# Redesigning a minibinder against a RelE/ParE family toxin

The target was a type II toxin-antitoxin system RelE/ParE family toxin from Caulobacterales.

Target sequence: MAPPQVVRSAMARRDLRGLYAWIVDDSGLERAEAVVARIEAALNRLARRPLMGRVRQDYVGHPRSFSVRPWLIVYDPLPDEAGIQVLRILDSRQDIAALMGKKS

Starting binder: MTKKEQFINVIKEFKKEKSAPLVREEFDGVQEVLENTDAFTDKDIAEGFLEYFKPEADADNNKFLRRFYDEAKKIFEQ

In silico complex, binder last:
């Protein structure tokens, strides 16, 4: 049985690089690595159970989201629940609906 | 009462207390998912949803999540 997959979109990779760099500058390398480890653990948990995140009908494409405070993982399940495709990793304190192309 | 229903009830009880907005948002998300699907077994709920909170419950200054985790864990110890 193949392990569940975590596929990162181009934007999700940029989001992760940006938050890593910001934390290094703000709090140092050790803190940045700890935050990334928390996010990666959450991504692996979601890949095993892709339906854990809430459906965001207020975002274009109706993706799922899962909170890793203060970050929000926005993702889609892969076909046949084989894992997830990570769309964005955003700071929950900003207007995520605007960033995700909110529907009204 | 199923274990899923018991877990949702613990979430509802803890939402009655004051807590950080992001904690309430996490609780709202978990409740919404569990109420809108039958896809999760009792093991899925414990290993996925409950255990998500454990690292923060173990943190020195998060007594609210410690109480939540300890209460909810009892559901799955039977």
């Amino acid at each position: 049985m193949a392990p569940p997959q975590v596929v990162r979109s181009a934007m999700a990779r940029r989001d992760l690089r940006g938050l890593y760099a910001w934390i290094v500058d703000d709090s140092g390398l050790e803190r940045a690595e700890a935050v990334v480890a928390r996010i990666e653990a959450a991504l692996n948990r979601l890949a095993r159970r892709p339906l854990m995140g809430r459906v965001r009908q207020d975002y274009v494409g109706h993706p799922r989201s899962f909170s890793v405070r203060p970050w929000l993982i926005v993702y889609d399940p892969l076909p046949d629940e084989a894992g997830i495709q990570v769309l964005r990793i955003l700071d929950s304190r900003q207007d995520i609906a605007a960033l995700m192309g909110k529907k009204s | 009462m199923t274990k899923k229903e018991q877990f949702i009830n613990v979430i509802k009880e803890f939402k009655k207390e004051k807590s950080a907005p992001l904690v309430r948002e996490e609780f709202d998300g978990v409740q919404e998912v569990l109420e809108n699907t039958d896809a999760f077994t009792d093991k899925d709920i414990a290993e996925g949803f409950l255990e998500y909170f454990k690292p923060e419950a173990d943190a020195d200054n998060n007594k609210f999540l410690r109480r939540f985790y300890d209460e909810a864990k009892k559901i799955f110890e039977q």

Nothing here was measured: all structures and outcomes came from computational prediction.

## 1. D44M

Binder Asp44, in helix 3, lay against the target's Arg49 and formed a salt bridge with it. With methionine there, computed binding went down. The mutant had no reliable pose, probably because a neutral side chain could not replace the charge pairing.

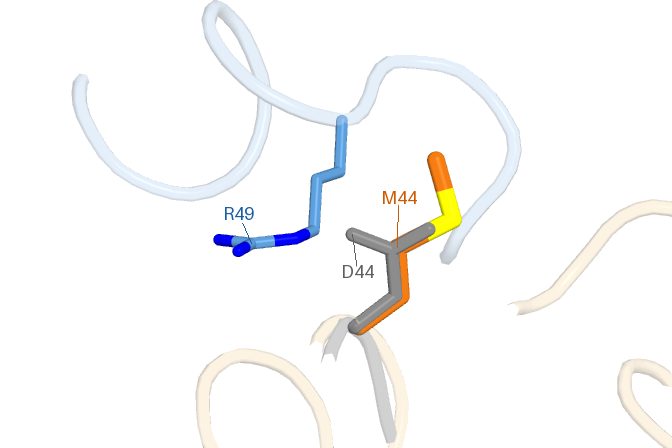
D44M overlaid on the earlier pose, with the old side chain gray, the new one orange and target Arg49 blue. These views use one predicted model apiece and draw its polar contacts as dashes; the discussion ignores those that don't recur across predictions.

## 2. L22H+E26R+E32P+G48L

In binder helix 2, Leu22 touched target Arg69, Pro70 and Ser92, Glu26 bonded to target Ser67 and Arg69, and Glu32 paired with target Arg54. Gly48, in helix 3, only grazed the toxin. Computed binding went down, leaving no dependable pose. Charge reversal beside an arginine and proline within a helix were both plausible causes.

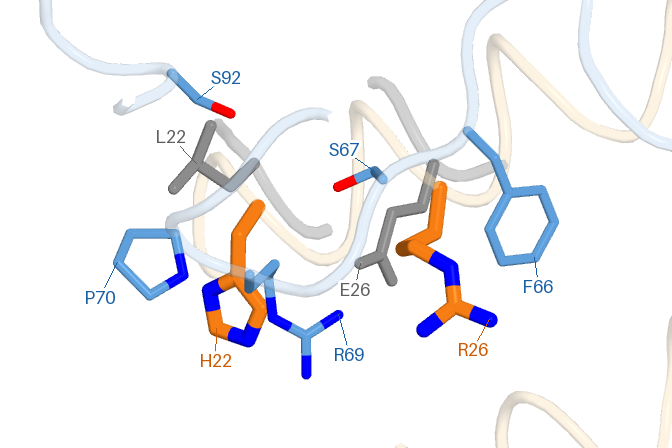
E26R and L22H overlaid on the earlier pose, by target Phe66, Ser67, Arg69, Pro70 and Ser92.

## 3. E47S

Glu47, in binder helix 3, also formed a salt bridge with target Arg49. Serine sent computed binding down. The binder's placement became uncertain, suggesting that a short, neutral side chain could not hold that arginine.

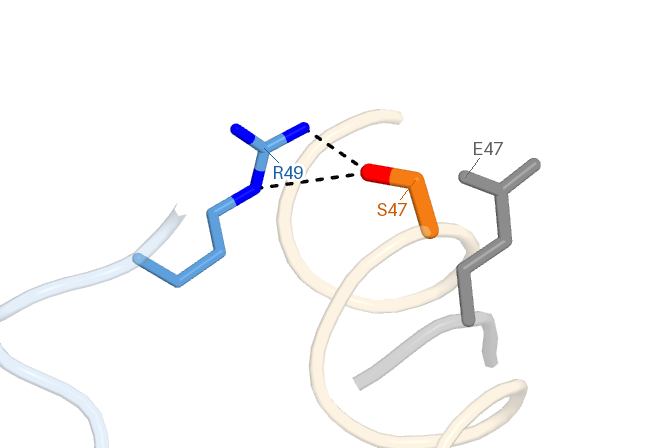
E47S beside target Arg49.

## 4. G29W+A39F+F40S+L65Y

The binder's loop residue Phe40 rested on target Leu51 and Met52, while neighboring Ala39 had no lasting contact. Gly29 (helix 2) and Leu65 (helix 4) brushed target Arg54 and Arg69, respectively. Computed binding went down, and no clear pose emerged. Lost hydrophobic packing or added bulk could have been responsible.

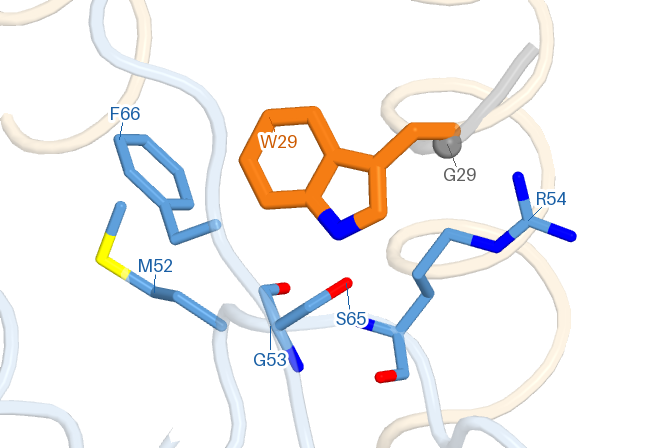
G29W overlaid on the earlier pose, near target Met52, Gly53, Arg54, Ser65 and Phe66.

## 5. F27L+Q31E+T41S+P55D

Binder Phe27 and Gln31 (helix 2), Thr41 (loop) and Pro55 (helix 3) all lacked steady target contacts. Computed binding went up sharply, and this mutant replaced the starting binder as the working design.

Of the new residues, only Asp55 engaged the target, through a salt bridge to Arg45. Binder Glu56 gained backbone-mediated hydrogen bonds with target Arg69, and Ala59 met target Arg38. Meanwhile, binder Leu22 left target Arg69 and Pro70, and Glu26 lost its salt bridge. Adding an acid and removing a helical proline may both have helped, though the other replacements could have contributed.

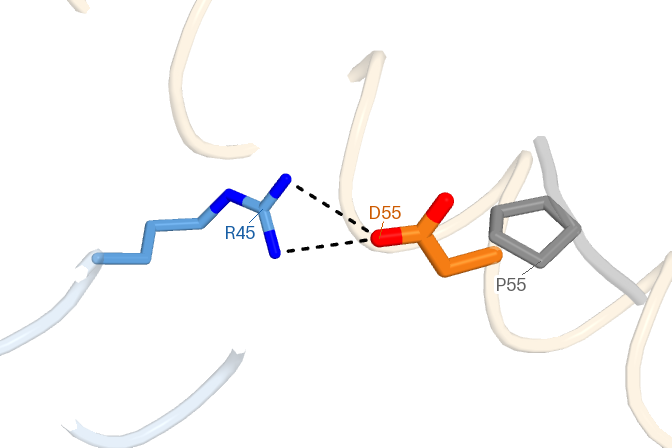
P55D beside target Arg45.

## 6. D44E+E47V+E56V+A59I

Along binder helix 3, Asp44 and Glu47 paired with target Arg49, Glu56 bridged target Arg38 and Arg69, and Ala59 touched that same Arg38. Computed binding went down steeply. No trustworthy pose remained, plausibly because valines removed acids facing arginines and also suit helices poorly.

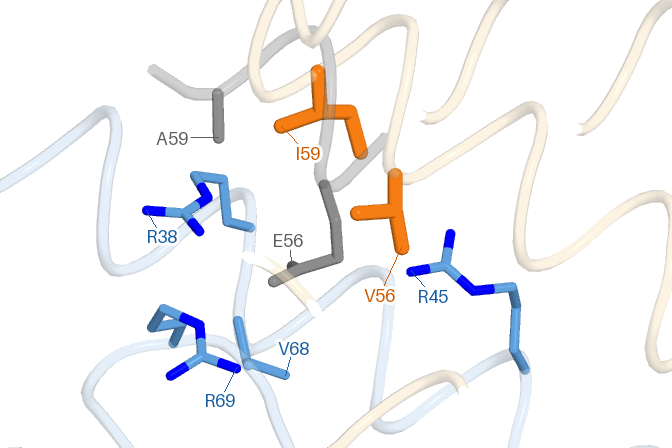
E56V and A59I with target Arg38, Arg45, Val68 and Arg69.

## 7. E47D+F49K+E51Q+N62D

In binder helix 3, Glu47 paired with target Arg49, Phe49 lay on target Met52, and Glu51 skimmed target Arg45. The loop residue Asn62 grazed target Arg69. These replacements drove computed binding far down, with no settled pose. Lysine at a hydrophobic contact was one suspect, and the shorter acid at 47 another.

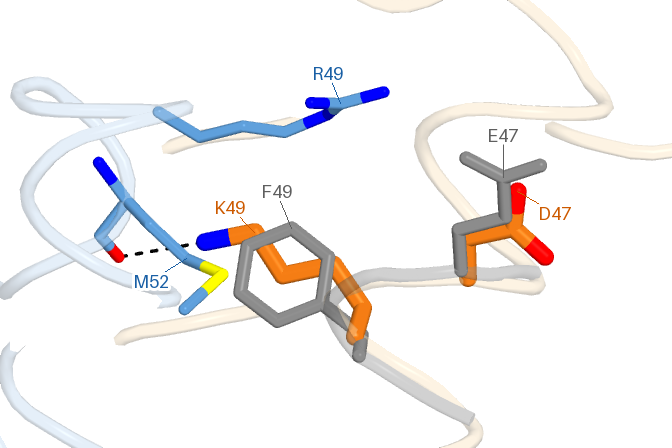
F49K and E47D with target Arg49 and Met52.

## 8. A59E

Ala59, in binder helix 3, sat against target Arg38. Computed binding went down with glutamate, even though it kept that packing and added salt bridges to target Arg31 and Arg38. The contacts did not explain the decline.

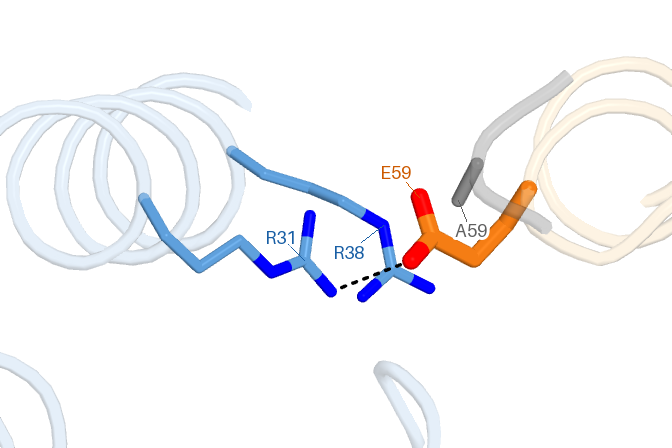
A59E with target Arg31 and Arg38.

## 9. F49Y

The ring of binder Phe49 rested on target Met52. Adding a hydroxyl brought computed binding down. Tyr49 kept the packing and hydrogen-bonded to the methionine's backbone, but contacts around target Arg69 rearranged: binder Leu22 and Glu26 gained bonds, while Val23 lost its packing and Glu56 lost a salt bridge and a backbone hydrogen bond. Accommodating the hydroxyl may have cost more than it returned.

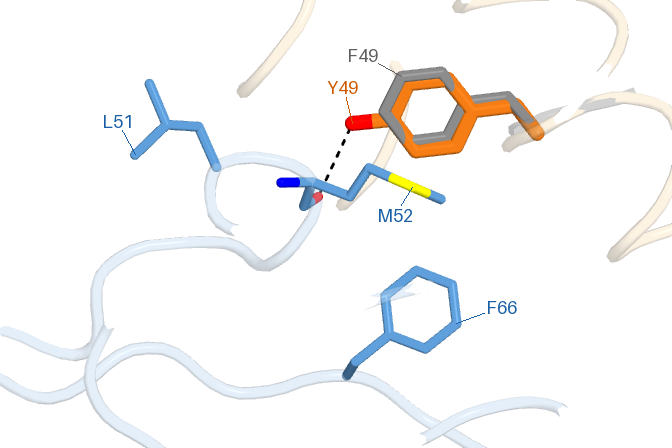
F49Y with target Leu51, Met52 and Phe66.

## 10. N62Y

Asn62, in a binder loop, only just reached target Arg69. Computed binding went down in this mutant. Tyrosine found no steady partner, and binder Glu56 lost its backbone-mediated hydrogen bonds with that arginine, hinting that the ring disturbed the local geometry.

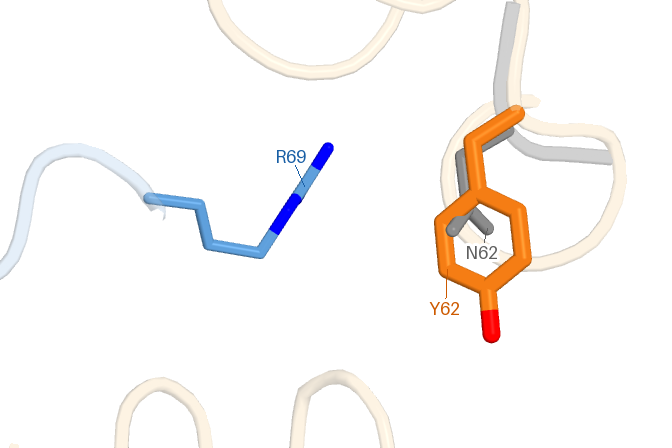
N62Y near target Arg69.

## 11. E47Y

Tyrosine replaced binder Glu47, a salt-bridge partner of target Arg49. Computed binding went down a long way. The ring made no lasting contact, and binder Val23 and Glu56 lost interactions with target Arg69, although Leu22 gained a backbone bond there. As with serine, the missing charge was the likely problem.

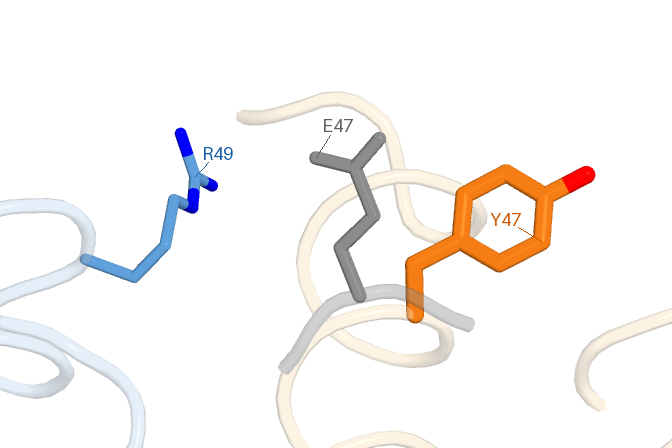
E47Y near target Arg49.

## 12. E26D+V33A+E51L+A59L

In binder helix 2, Glu26 contacted target Ser67 and Arg69, and Val33 touched target Met52 and Arg54. In helix 3, Glu51 brushed target Arg45 and Ala59 met target Arg38. Computed binding went down heavily, and the binder could not be placed reliably. Shortening the helix 2 side chains may have loosened the fit, but no replacement was tested alone.

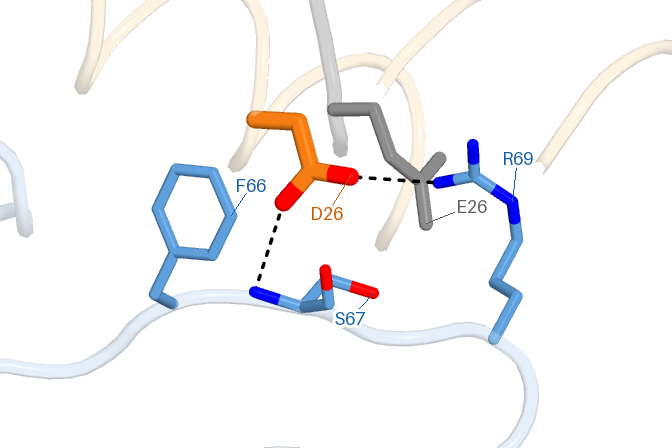
E26D with target Phe66, Ser67 and Arg69.

## 13. E51D

Binder Glu51 made only glancing contact with target Arg45. The shorter acid took computed binding down. Asp51 still grazed that arginine, but at target Arg69, binder Val23 and Glu56 lost contacts while Glu26 regained its salt bridge. Aspartate's weaker preference for helices might have caused this indirect effect.

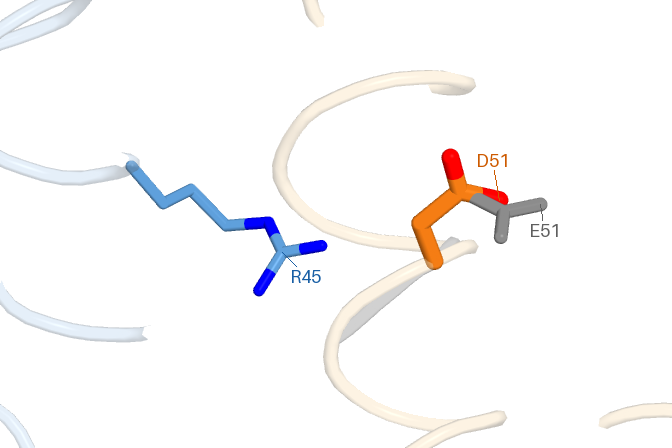
E51D near target Arg45.

## 14. D44N

Binder Asp44, paired with target Arg49, became the similarly sized amide. Computed binding went down. Asn44 still lay against the arginine but offered a hydrogen bond in place of the salt bridge. Together with D44M, this suggested that the charge itself mattered.

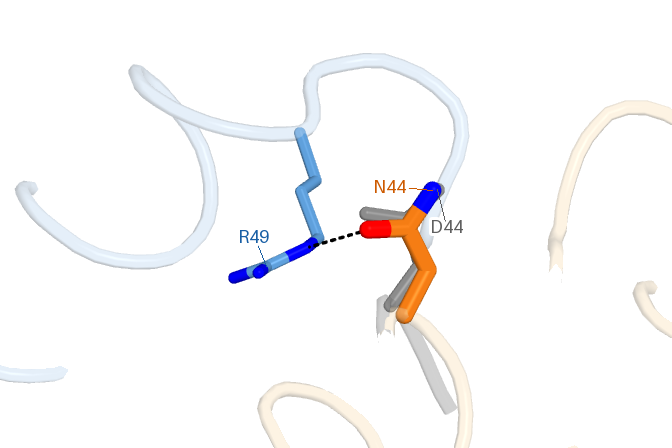
D44N beside target Arg49.

## 15. D55S

Asp55, in binder helix 3, formed a salt bridge with target Arg45. With serine, computed binding went down. Ser55 scarcely reached the arginine, binder Glu25 lost a salt bridge to target Arg56, and binder Glu56 lost a backbone bond to target Arg69. This supported a role for the acid in mutant 5, beyond the removal of proline.

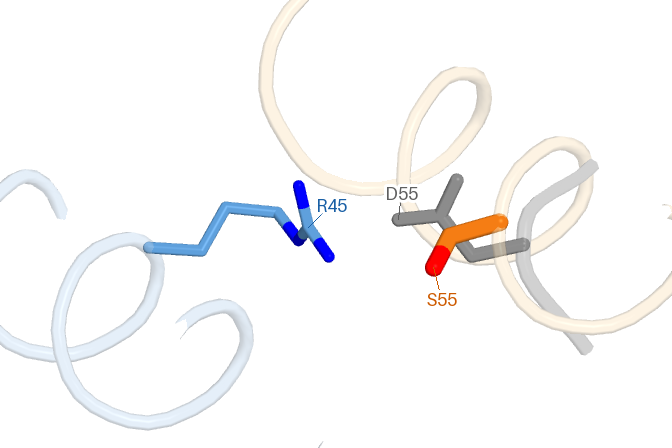
D55S near target Arg45.

## 16. E26Q

Glu26, in binder helix 2, hydrogen-bonded to target Ser67 and lay against both it and Arg69. Computed binding went up, and the replacement joined the working design.

Gln26 hydrogen-bonded to target Arg69 instead, and binder Leu22 settled back onto target Arg69 and Pro70, although binder Glu25 lost its bridge to target Arg56. Glu26 had already lost its salt bridge in mutant 5, so an amide probably supplied a polar contact without the cost of stripping water from an unpaired charge.

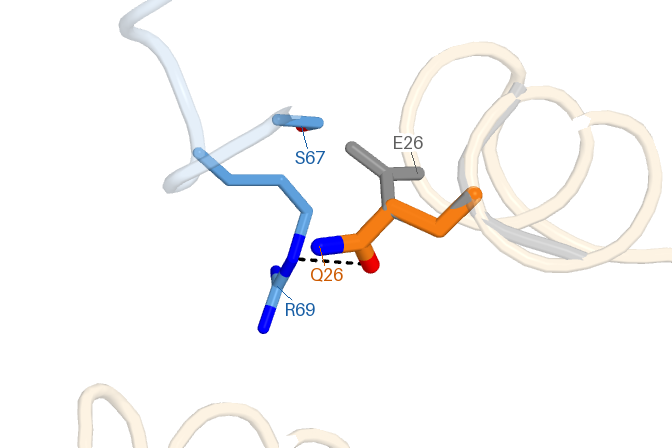
E26Q with target Ser67 and Arg69.

## 17. L65W

Leu65, in binder helix 4, lightly touched target Arg69. Tryptophan pushed computed binding far down. It too only skimmed the arginine, which lost its packing with binder Val23 and its hydrogen bond with Gln26. The large ring may have crowded its neighbors.

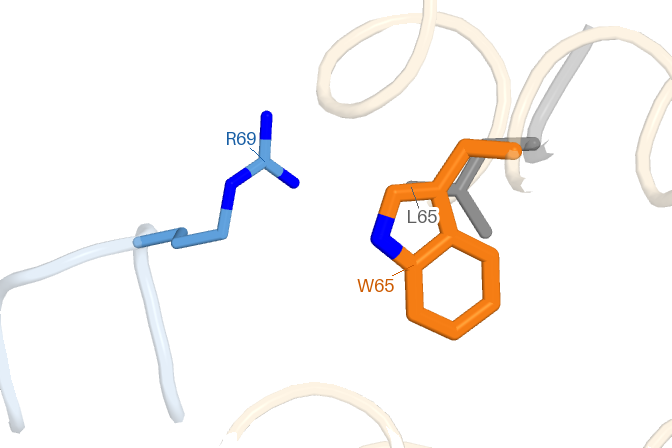
L65W near target Arg69.

## 18. V33Y

Val33, in binder helix 2, nestled against target Met52 and Arg54. Computed binding went down sharply. Tyr33 reached target Arg49, Leu51 and Met52, while binder Phe40 lost its hold on the latter two and Glu32 stopped packing against target Arg54. The tyrosine apparently displaced contacts worth more than its own.

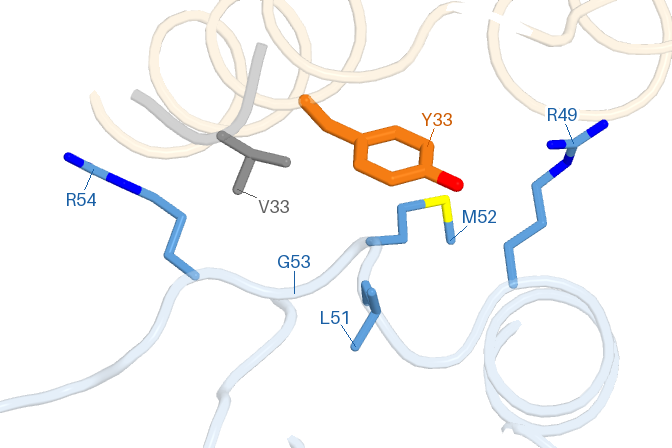
V33Y with target Arg49, Leu51, Met52, Gly53 and Arg54.

## 19. F49D

Aspartate replaced binder Phe49, which lay on target Met52. Computed binding went down greatly. Asp49 made no steady contact, the binder shifted, and its Glu47 and Gly48 lost backbone hydrogen bonds to target Arg45. A small charged group presumably could not stand in for a nonpolar ring.

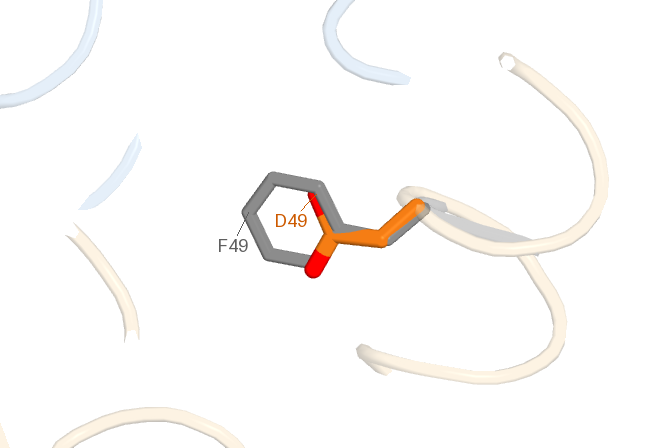
F49D, with the old binder overlaid on the new pose.

## The final design and what the target wants

The best design was mutant 16, carrying E26Q+F27L+Q31E+T41S+P55D. Its interface was confidently predicted, and its computed binding was far above that of the starting binder.

Final binder: MTKKEQFINVIKEFKKEKSAPLVREQLDGVEEVLENTDAFSDKDIAEGFLEYFKDEADADNNKFLRRFYDEAKKIFEQ

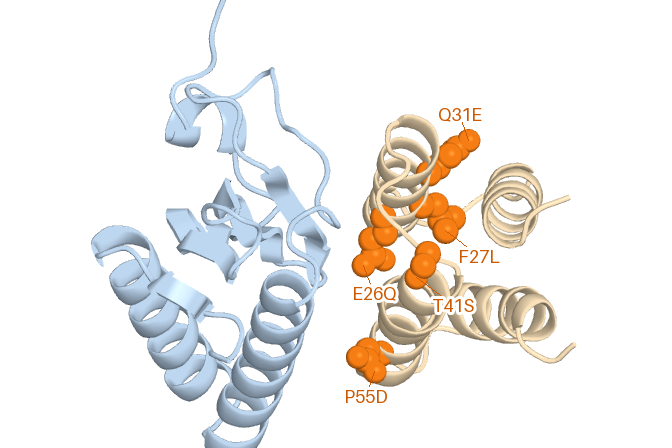
The final complex, with the target pale blue, the binder pale orange and side chains that differ from the start as orange spheres.

The predictions favored acids along binder helix 3, facing the target's arginines: Asp44 and Glu47 for Arg49, Asp55 for Arg45, and Glu56 (never replaced alone) for Arg38 and Arg69. Negative charge did not help everywhere, since glutamine at binder position 26 and alanine at 59 both outperformed glutamate.

Around target Leu51 and Met52, the favored design presented nonpolar side chains: a compact Val33 and the rings of Phe40 and Phe49. Binder Leu22 and Val23 covered target Arg69, and the unvaried Tyr52 lay against target Arg45 and Phe66. The predictions argued against neutralizing binder positions 44, 47 or 55, adding polarity at 49, shortening Glu51, or placing large aromatics at 33, 62 or 65.